The target was an RNA polymerase sigma-70 region 2 domain-containing protein from Planococcaceae, possibly just one domain of it: MEMKSEENEFTIYKNRHLLDEIYEKYSRTIWNILCRRPFTDEMKEKIMVETFQQLWIQSKGIKLTGLLVVSILKERILFFEQR

The starting binder was a 126-residue nanobody (VHH): QVQLVESGGGLVQAGGSLRLSCAASGNIGKYILMGWYRQTPGSQRELVATIEAENGNFAGNTNYVDSVKGRFTISGDNAKNTVYLQMSSLKPEDTAVYYCNLLQQLNDPYDYEFYWGQGTQVTVSS

Folding the sequences together gives this model.
């Protein structure tokens, strides 16, 4: 089960590891904030997935903090509520 | 209970500079994050830069997306509750509506308020 490029495999491994770290650090906080809103479980899961997609994109050039993570979550909530 | 008013946008030639201002008024919390997003038609808002503040002191963490590092600087004026985005070496791809935002943490650890300004247009001609 070898990858075709060591650089590509190392980049993929590093990116997955970073995503796992973000999820472990922030997933509970995000879920608890979502639970304070009158969302169905399906909607909360959708918002959570999209929030992690945004955190992944942003984390490539930005140090994440608790305030920044919540800011991104709140932007996603507003985006969903406007659709 | 917080209002944000952006100013400072306009038309500028490539290589030029602009300074955006965002004045916050109302009941500003103890722990806040202020920053700038930008948006072109047909796209989602993109984070540009942020600055954290504690008790009105804008000496906290700053962050920039890679595309603006070295060209844009975010700063705050504690006395005016105002955040600035100094934009230098502007490029046509910086053309967008720039939105100020403010997030404040309330006393409850899962309770936050989030505010947007109305936006200010920045247009960079080649």
């Amino acid at each position: 089960m070898e990858m075709k490029s060591e650089e590509n495999e190392f980049t993929i491994y590093k990116n997955r590891h970073l995503l796992d770290e973000i999820y472990e650090k922030y997933s509970r906080t995000i879920w608890n904030i979502l639970c304070r809103r009158p969302f169905t479980d399906e909607m909360k899961e959708k918002i959570m997935v999209e929030t992690f997609q945004q955190l992944w994109i942003q984390s490539k050039g930005i140090k994440l903090t608790g305030l920044l993570v919540v800011s991104i979550l709140k932007e996603r909530i507003l985006f969903f509520e406007q659709r | 209970q917080v209002q944000l008013v952006e100013s400072g946008g306009g038309l500028v030639q490539a290589g030029g500079s602009l300074r955006l201002s965002c004045a916050a008024s109302g009941n500003i919390g103890k722990y806040i994050l202020m920053g700038w997003y930008r948006q072109t038609p047909g796209s989602q808002r993109e984070l540009v830069a942020t600055i954290e503040a504690e008790n009105g002191n804008f000496a906290g963490n700053t962050n920039y997306v890679d595309s603006v590092k070295g060209r844009f600087t975010i700063s705050g004026d504690n006395a005016k509750n105002t955040v600035y985005l100094q934009m230098s070496s502007l490029k046509p791809e910086d053309t967008a509506v720039y939105y100020c935002n403010l997030l404040q943490q309330l006393n409850d650890p899962y309770d936050y308020e989030f505010y947007w300004g109305q936006g200010t247009q920045v247009t960079v001609s080649s």

Residues are numbered sequentially along each chain, not by an antibody scheme. All structures and binding outcomes here were computed, and none was measured.

The site was mostly helical. The target's L67, L68, V70, S71, K74, E75 and L78 formed a stretch that met all three CDRs and part of the nanobody framework. On one side, the target's T29, N32, I33 and R36 faced CDR3. On the other, its Q58 and the loop from K60 to T65 faced the framework and CDR2.

## Mutant 1: E52I

Replacing the binder's E52, in CDR2, with isoleucine was predicted to destabilize the complex relative to the starting design. The glutamate had hydrogen-bonded to the target's T65 and rested against T65 and L67. Isoleucine kept only the L67 contact, which the binder's Y31 now also made. A hydrocarbon side chain cannot accept a hydrogen bond from a threonine hydroxyl, and that loss probably outweighed the new packing. E52 stayed.

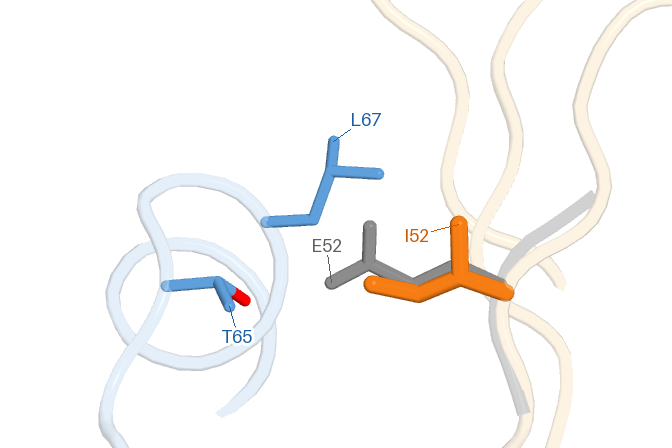
E52I beside the target's T65 and L67, with the old side chain in gray, the new one in orange and target residues in blue. Only one of the repeated predictions is pictured each time, with dashes for its possible hydrogen bonds; some don't hold up in repeat predictions, and the text doesn't count them.

## Mutant 2: I32M, T50V, Y110F

With I32M in CDR1, T50V in CDR2 and Y110F in CDR3, predicted affinity rose. The binder's residues 32 and 50 only grazed the target's L67 and L68, respectively, both before and after. Y110 had lain against the target's T29, N32 and I33, with a hydrogen bond to N32. Phenylalanine, which lacks the hydroxyl, gave up that bond but kept the packing and extended it to R36.

The hydrogen bond thus appeared dispensable, although the gain could not be assigned to any one replacement. All three were carried forward in the best design so far.

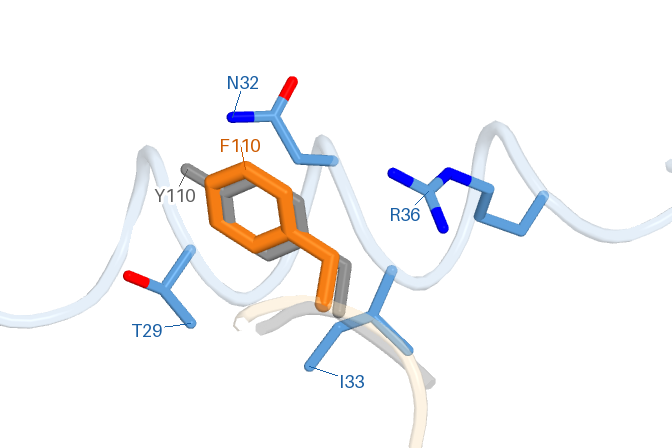
Y110F with the target's T29, N32, I33 and R36.

## Mutant 3: Y31D, V50R, Y112R

The combination of Y31D, V50R and Y112R was predicted to bind far worse than mutant 2. No reliable bound arrangement emerged, so only the old contacts could be read. The binder's Y31 had touched the target's L67, and V50 had brushed L68. Y112, in CDR3, had nestled against I33 and V70 while making a backbone hydrogen bond to K74. Each replacement put a charge beside nonpolar target residues, where shedding water is costly. Any of them could have been responsible, and none was kept.

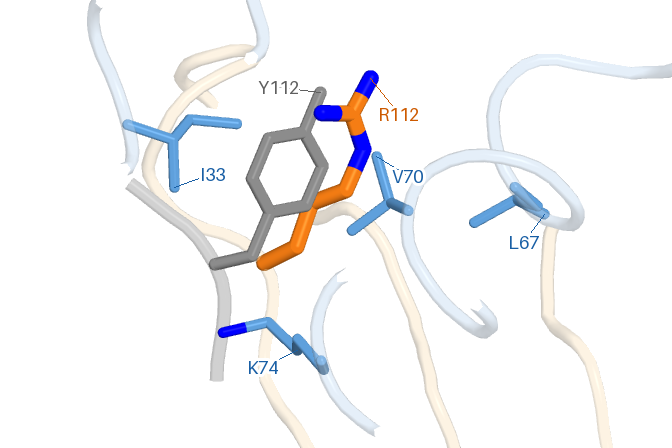
Y112R with the target's I33, L67, V70 and K74.

## Mutant 4: L103I

L103I, in CDR3, was predicted to destabilize the complex severely. The binder's leucine had sat against the target's L67, V70 and S71, whereas the mutant could not be placed with confidence. Isoleucine is the same size and similarly hydrophobic, but it branches one carbon nearer the backbone. This suggested that shape mattered here, either for fitting the target helix or for holding the CDR3 conformation. Leucine was retained.

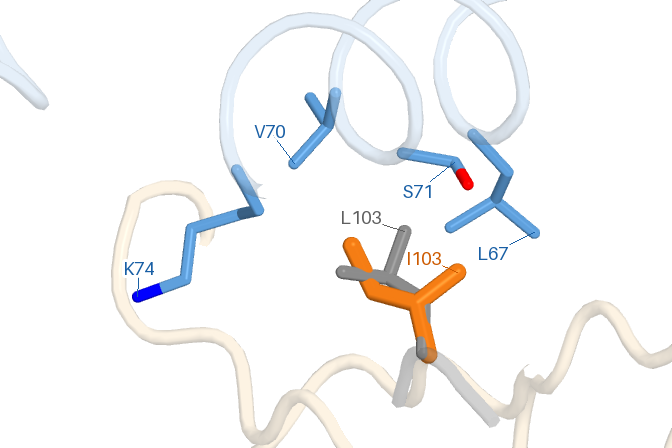
L103I with the target's L67, V70, S71 and K74.

## Mutant 5: L103Y

Predicted affinity fell sharply with L103Y. The model offered no dependable complex in place of the one with leucine against the target's L67, V70 and S71. Tyrosine brings a longer, flat ring and a hydroxyl that needs a partner if buried, and either might have suited this spot poorly. Mutant 2 remained the best design so far.

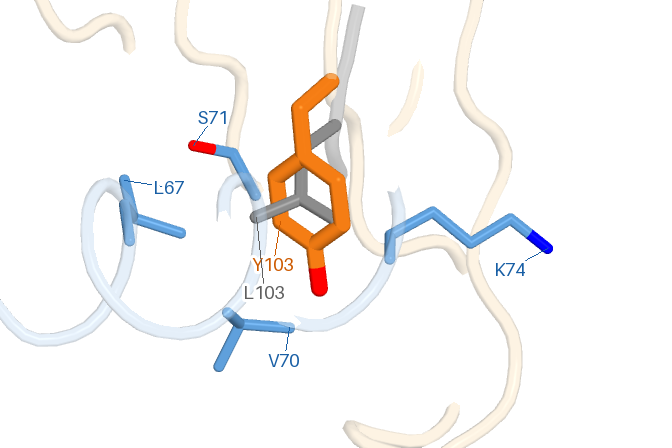
L103Y with the target's L67, V70, S71 and K74.

## Mutant 6: Y112W

Changing the binder's Y112 to tryptophan made predicted binding much worse. Tyrosine had covered the target's I33 and V70, but how the tryptophan mutant would dock was unresolved. Aromatic character alone was apparently not enough. The wider indole may not have fitted between those residues while preserving the backbone hydrogen bond to K74. Y112 stayed.

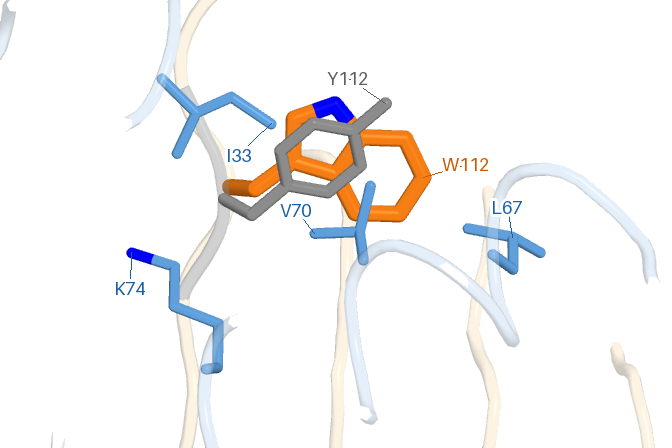
Y112W, laid onto the earlier design's pose, with the target's I33, L67, V70 and K74.

## Mutant 7: V50I, F110S, F114Q

Together, V50I, F110S and F114Q were predicted to destabilize the complex greatly, and they yielded no trustworthy pose. The binder's V50 had been marginal to the target's L68, but both CDR3 rings had been well engaged: F110 with T29, N32, I33 and R36, and F114 with S71, K74 and E75. Exchanging both for polar side chains plausibly removed too much nonpolar surface, though the three effects could not be separated. The set was discarded.

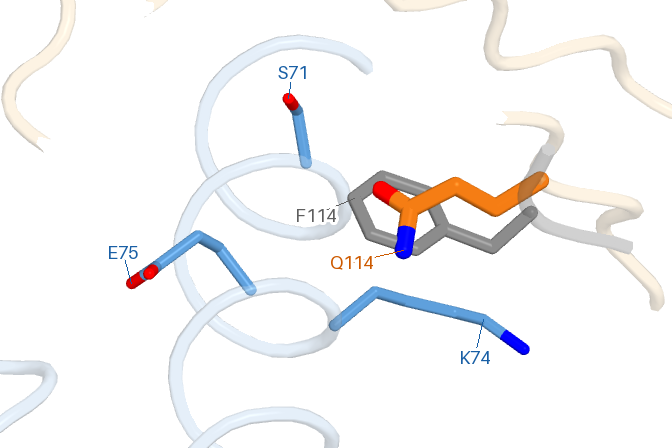
F114Q with the target's S71, K74 and E75.

## Mutant 8: L103N, Y112P, F114L

A mutant carrying L103N, Y112P and F114L, all in CDR3, was predicted to bind far worse. Its placement was too uncertain to show new contacts. Asparagine put a polar amide where leucine had met the target's L67 and V70. Proline removed the ring that had covered I33 and V70, and it restricts the backbone, which here had bonded to K74. Leucine shrank the side chain facing S71, K74 and E75. The result did not identify a culprit, and mutant 2 was kept.

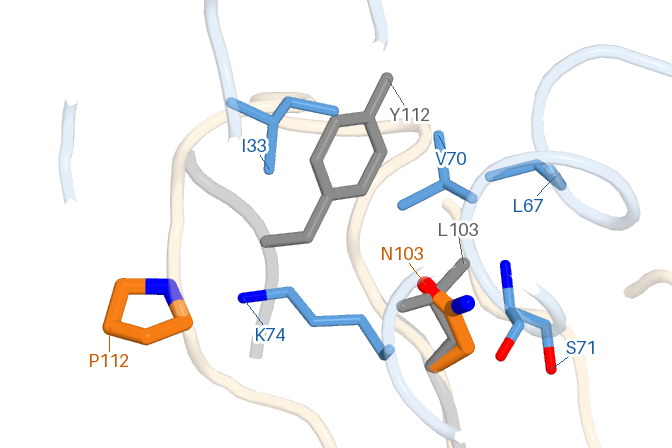
L103N and Y112P, laid onto the earlier design's pose, with the target's I33, L67, V70, S71 and K74.

## Mutant 9: E113D

Predicted affinity rose with E113D, in CDR3. Neither side chain made a persistent contact with the target, and the only contact gained was elsewhere, between the binder's framework L47 and the target's I62. Aspartate keeps the charge on a shorter arm and might have adjusted the loop, but the contacts did not explain the gain. D113 was carried forward, making this the best design so far.

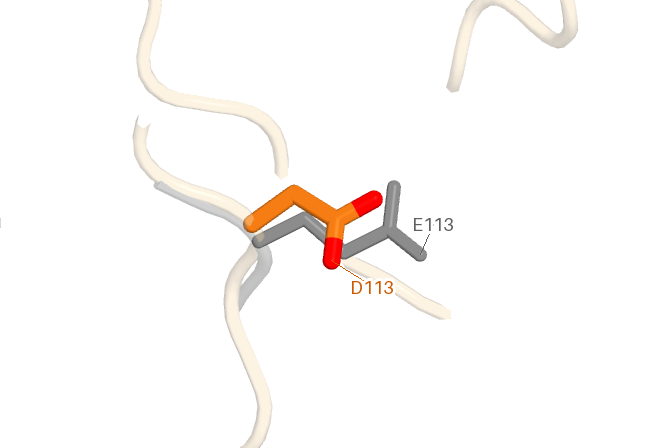
E113D, with no target residue close enough to be drawn.

## Mutant 10: Y112S

Y112S was predicted to bind much worse than mutant 9. Serine only skimmed the target's V70 and K74, losing tyrosine's packing against I33 and V70 and the backbone hydrogen bond to K74.

The wider interface shifted too. The binder's Y37 gained a hydrogen bond to S71 and contact with E75, and its Q44 met R76. Meanwhile its L47 left I62, E52 left L67, and N101 lost a hydrogen bond to S71. Since both a smaller and a larger side chain had fared badly, Y112 seemed to be a closely fitted anchor, and it was retained.

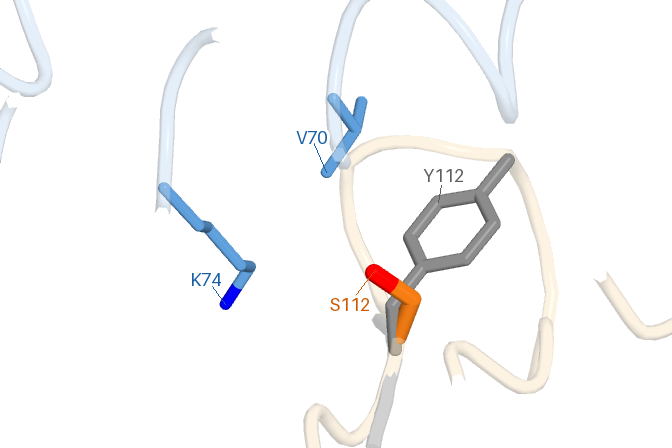
Y112S, with the old binder laid onto the new pose, beside the target's V70 and K74.

## Mutant 11: L103F

With L103F, predicted affinity dropped steeply. Leucine had contacted the target's L67, V70 and S71, while phenylalanine gave no credible docked structure. Because this ring has no hydroxyl, the earlier tyrosine result was unlikely to reflect polarity alone. Bulk or shape was the simpler explanation, and L103 stayed.

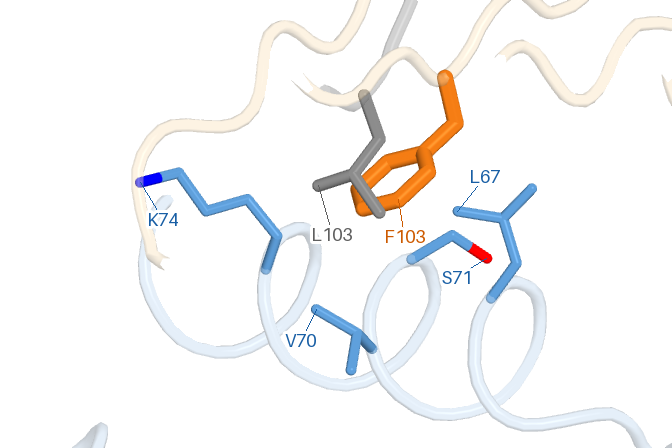
L103F with the target's L67, V70, S71 and K74.

## Mutant 12: M32F

The CDR1 replacement M32F was predicted to destabilize the complex. Like methionine, phenylalanine made only glancing contact with the target's L67, so the ring added no real packing. A hydrogen bond appeared between the binder's Y37 and the target's S71, yet the mutant still fared worse. The contacts left the reason unclear, and M32 was kept.

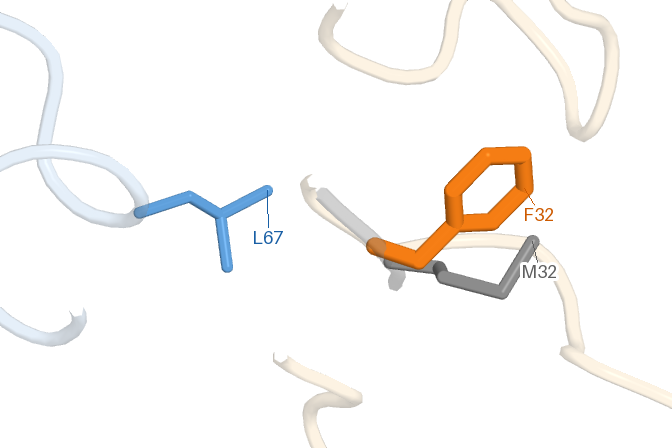
M32F with the target's L67.

## Mutant 13: F110L

F110L left predicted affinity essentially unchanged. In the best design so far, the binder's F110 lay against the target's N32 and I33. Leucine preserved those contacts and also reached R36. This patch seemed to accept a sizeable nonpolar side chain whether or not it was aromatic. With no clear gain, F110 remained.

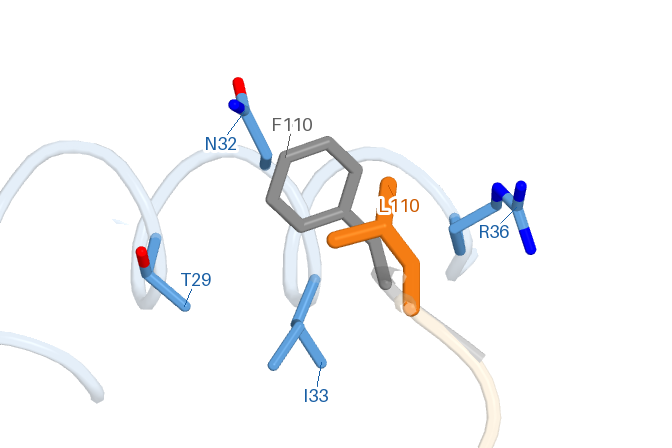
F110L with the target's T29, N32, I33 and R36.

## Mutant 14: L103I

L103I, now made in the design carrying D113, was again predicted to bind far worse. Leucine's contacts with the target's L67, V70 and S71 once more gave way to an unresolved complex. The same result in a slightly different background strengthened the inference that the position of the branch mattered. Mutant 9 remained the best design so far.

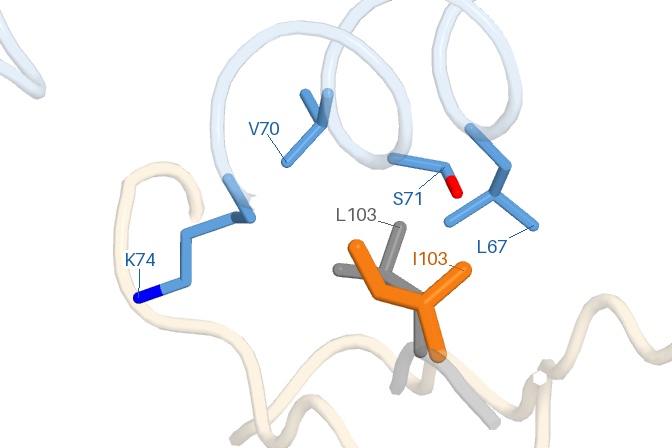
L103I with the target's L67, V70, S71 and K74.

## Mutant 15: F114L

On its own, F114L was predicted to stabilize the complex. The binder's phenylalanine had rested on the target's S71, K74 and E75. Leucine kept K74 and E75 but traded S71 for L78, a hydrophobic partner farther along the helix. Elsewhere, the binder's R45 and L47 gained backbone hydrogen bonds to the target's Q58, and L47 also settled against it, while N101 lost its bond to S71.

The smaller side chain may have let the nanobody seat more snugly. The result also suggested that mutant 8 had suffered from its other replacements. L114 was carried forward.

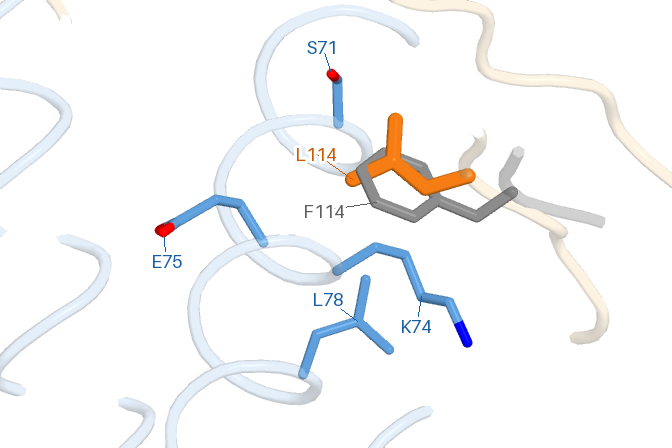
F114L with the target's S71, K74, E75 and L78.

## Mutant 16: L103W

Against mutant 15, L103W caused a large fall in predicted affinity. The binder's leucine had by then been touching the target's K74 as well as L67, V70 and S71, and the tryptophan mutant had no convincing bound position. The largest side chain probably overfilled the space, consistent with the other rings tried here. It was not kept.

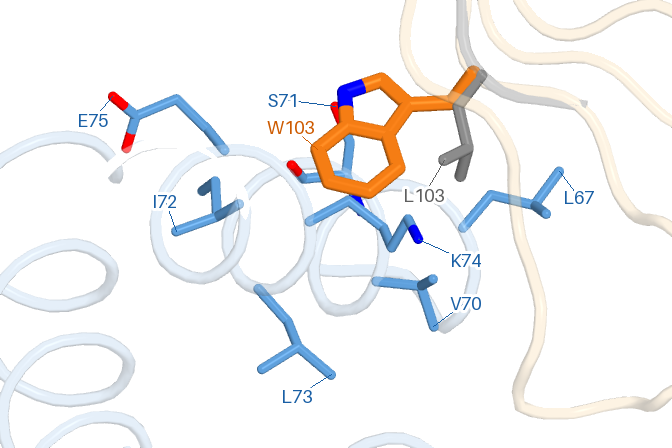
L103W, laid onto the earlier design's pose, with the target's L67, V70, S71, I72, L73, K74 and E75.

## The final design and the target's preferences

Mutant 15 was the best overall, carrying I32M, T50V, Y110F, E113D and F114L: QVQLVESGGGLVQAGGSLRLSCAASGNIGKYMLMGWYRQTPGSQRELVAVIEAENGNFAGNTNYVDSVKGRFTISGDNAKNTVYLQMSSLKPEDTAVYYCNLLQQLNDPFDYDLYWGQGTQVTVSS

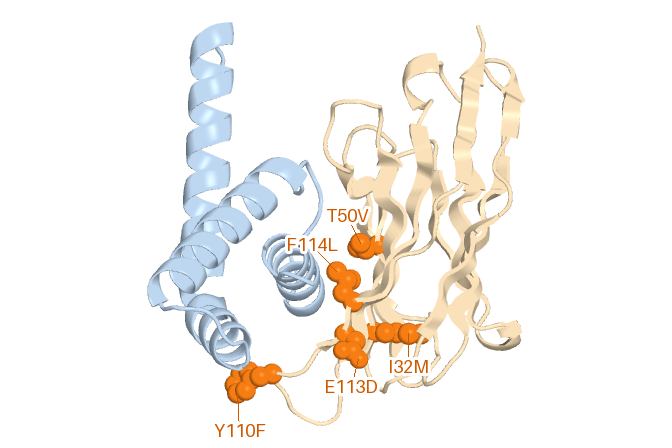
The whole final complex, with the target in pale blue, the binder in pale orange and side chains that differ from the start as orange spheres.

This design was predicted to bind far better than the starting one, although its modelled interface was only moderately confident.

The predictions favored closely fitted side chains at two CDR3 positions: leucine at 103, against the target's L67, V70, S71 and K74, and tyrosine at 112, against I33, V70 and K74. Beside them, position 110 accepted phenylalanine or leucine over the target's N32 and I33. Position 114 did better with leucine, which reached L78, than with phenylalanine.

Around this core, the predictions favored glutamate over isoleucine at binder position 52, where it bonded to the target's T65, and aspartate over glutamate at 113, for unclear reasons. The final model also showed salt bridges from the binder's D108 and D111 to R36, L33 against L67 and L68, and framework contacts from Q54 to K63 of the target. Those binder positions were never varied.

The changes to avoid, by these predictions, were rings or isoleucine at 103, tryptophan or serine at 112, and phenylalanine at 32. Combinations that put charged or polar residues against the nonpolar core also fared badly. Hydrophobicity alone did not appear to satisfy this target, because the central side chains also needed a matching shape.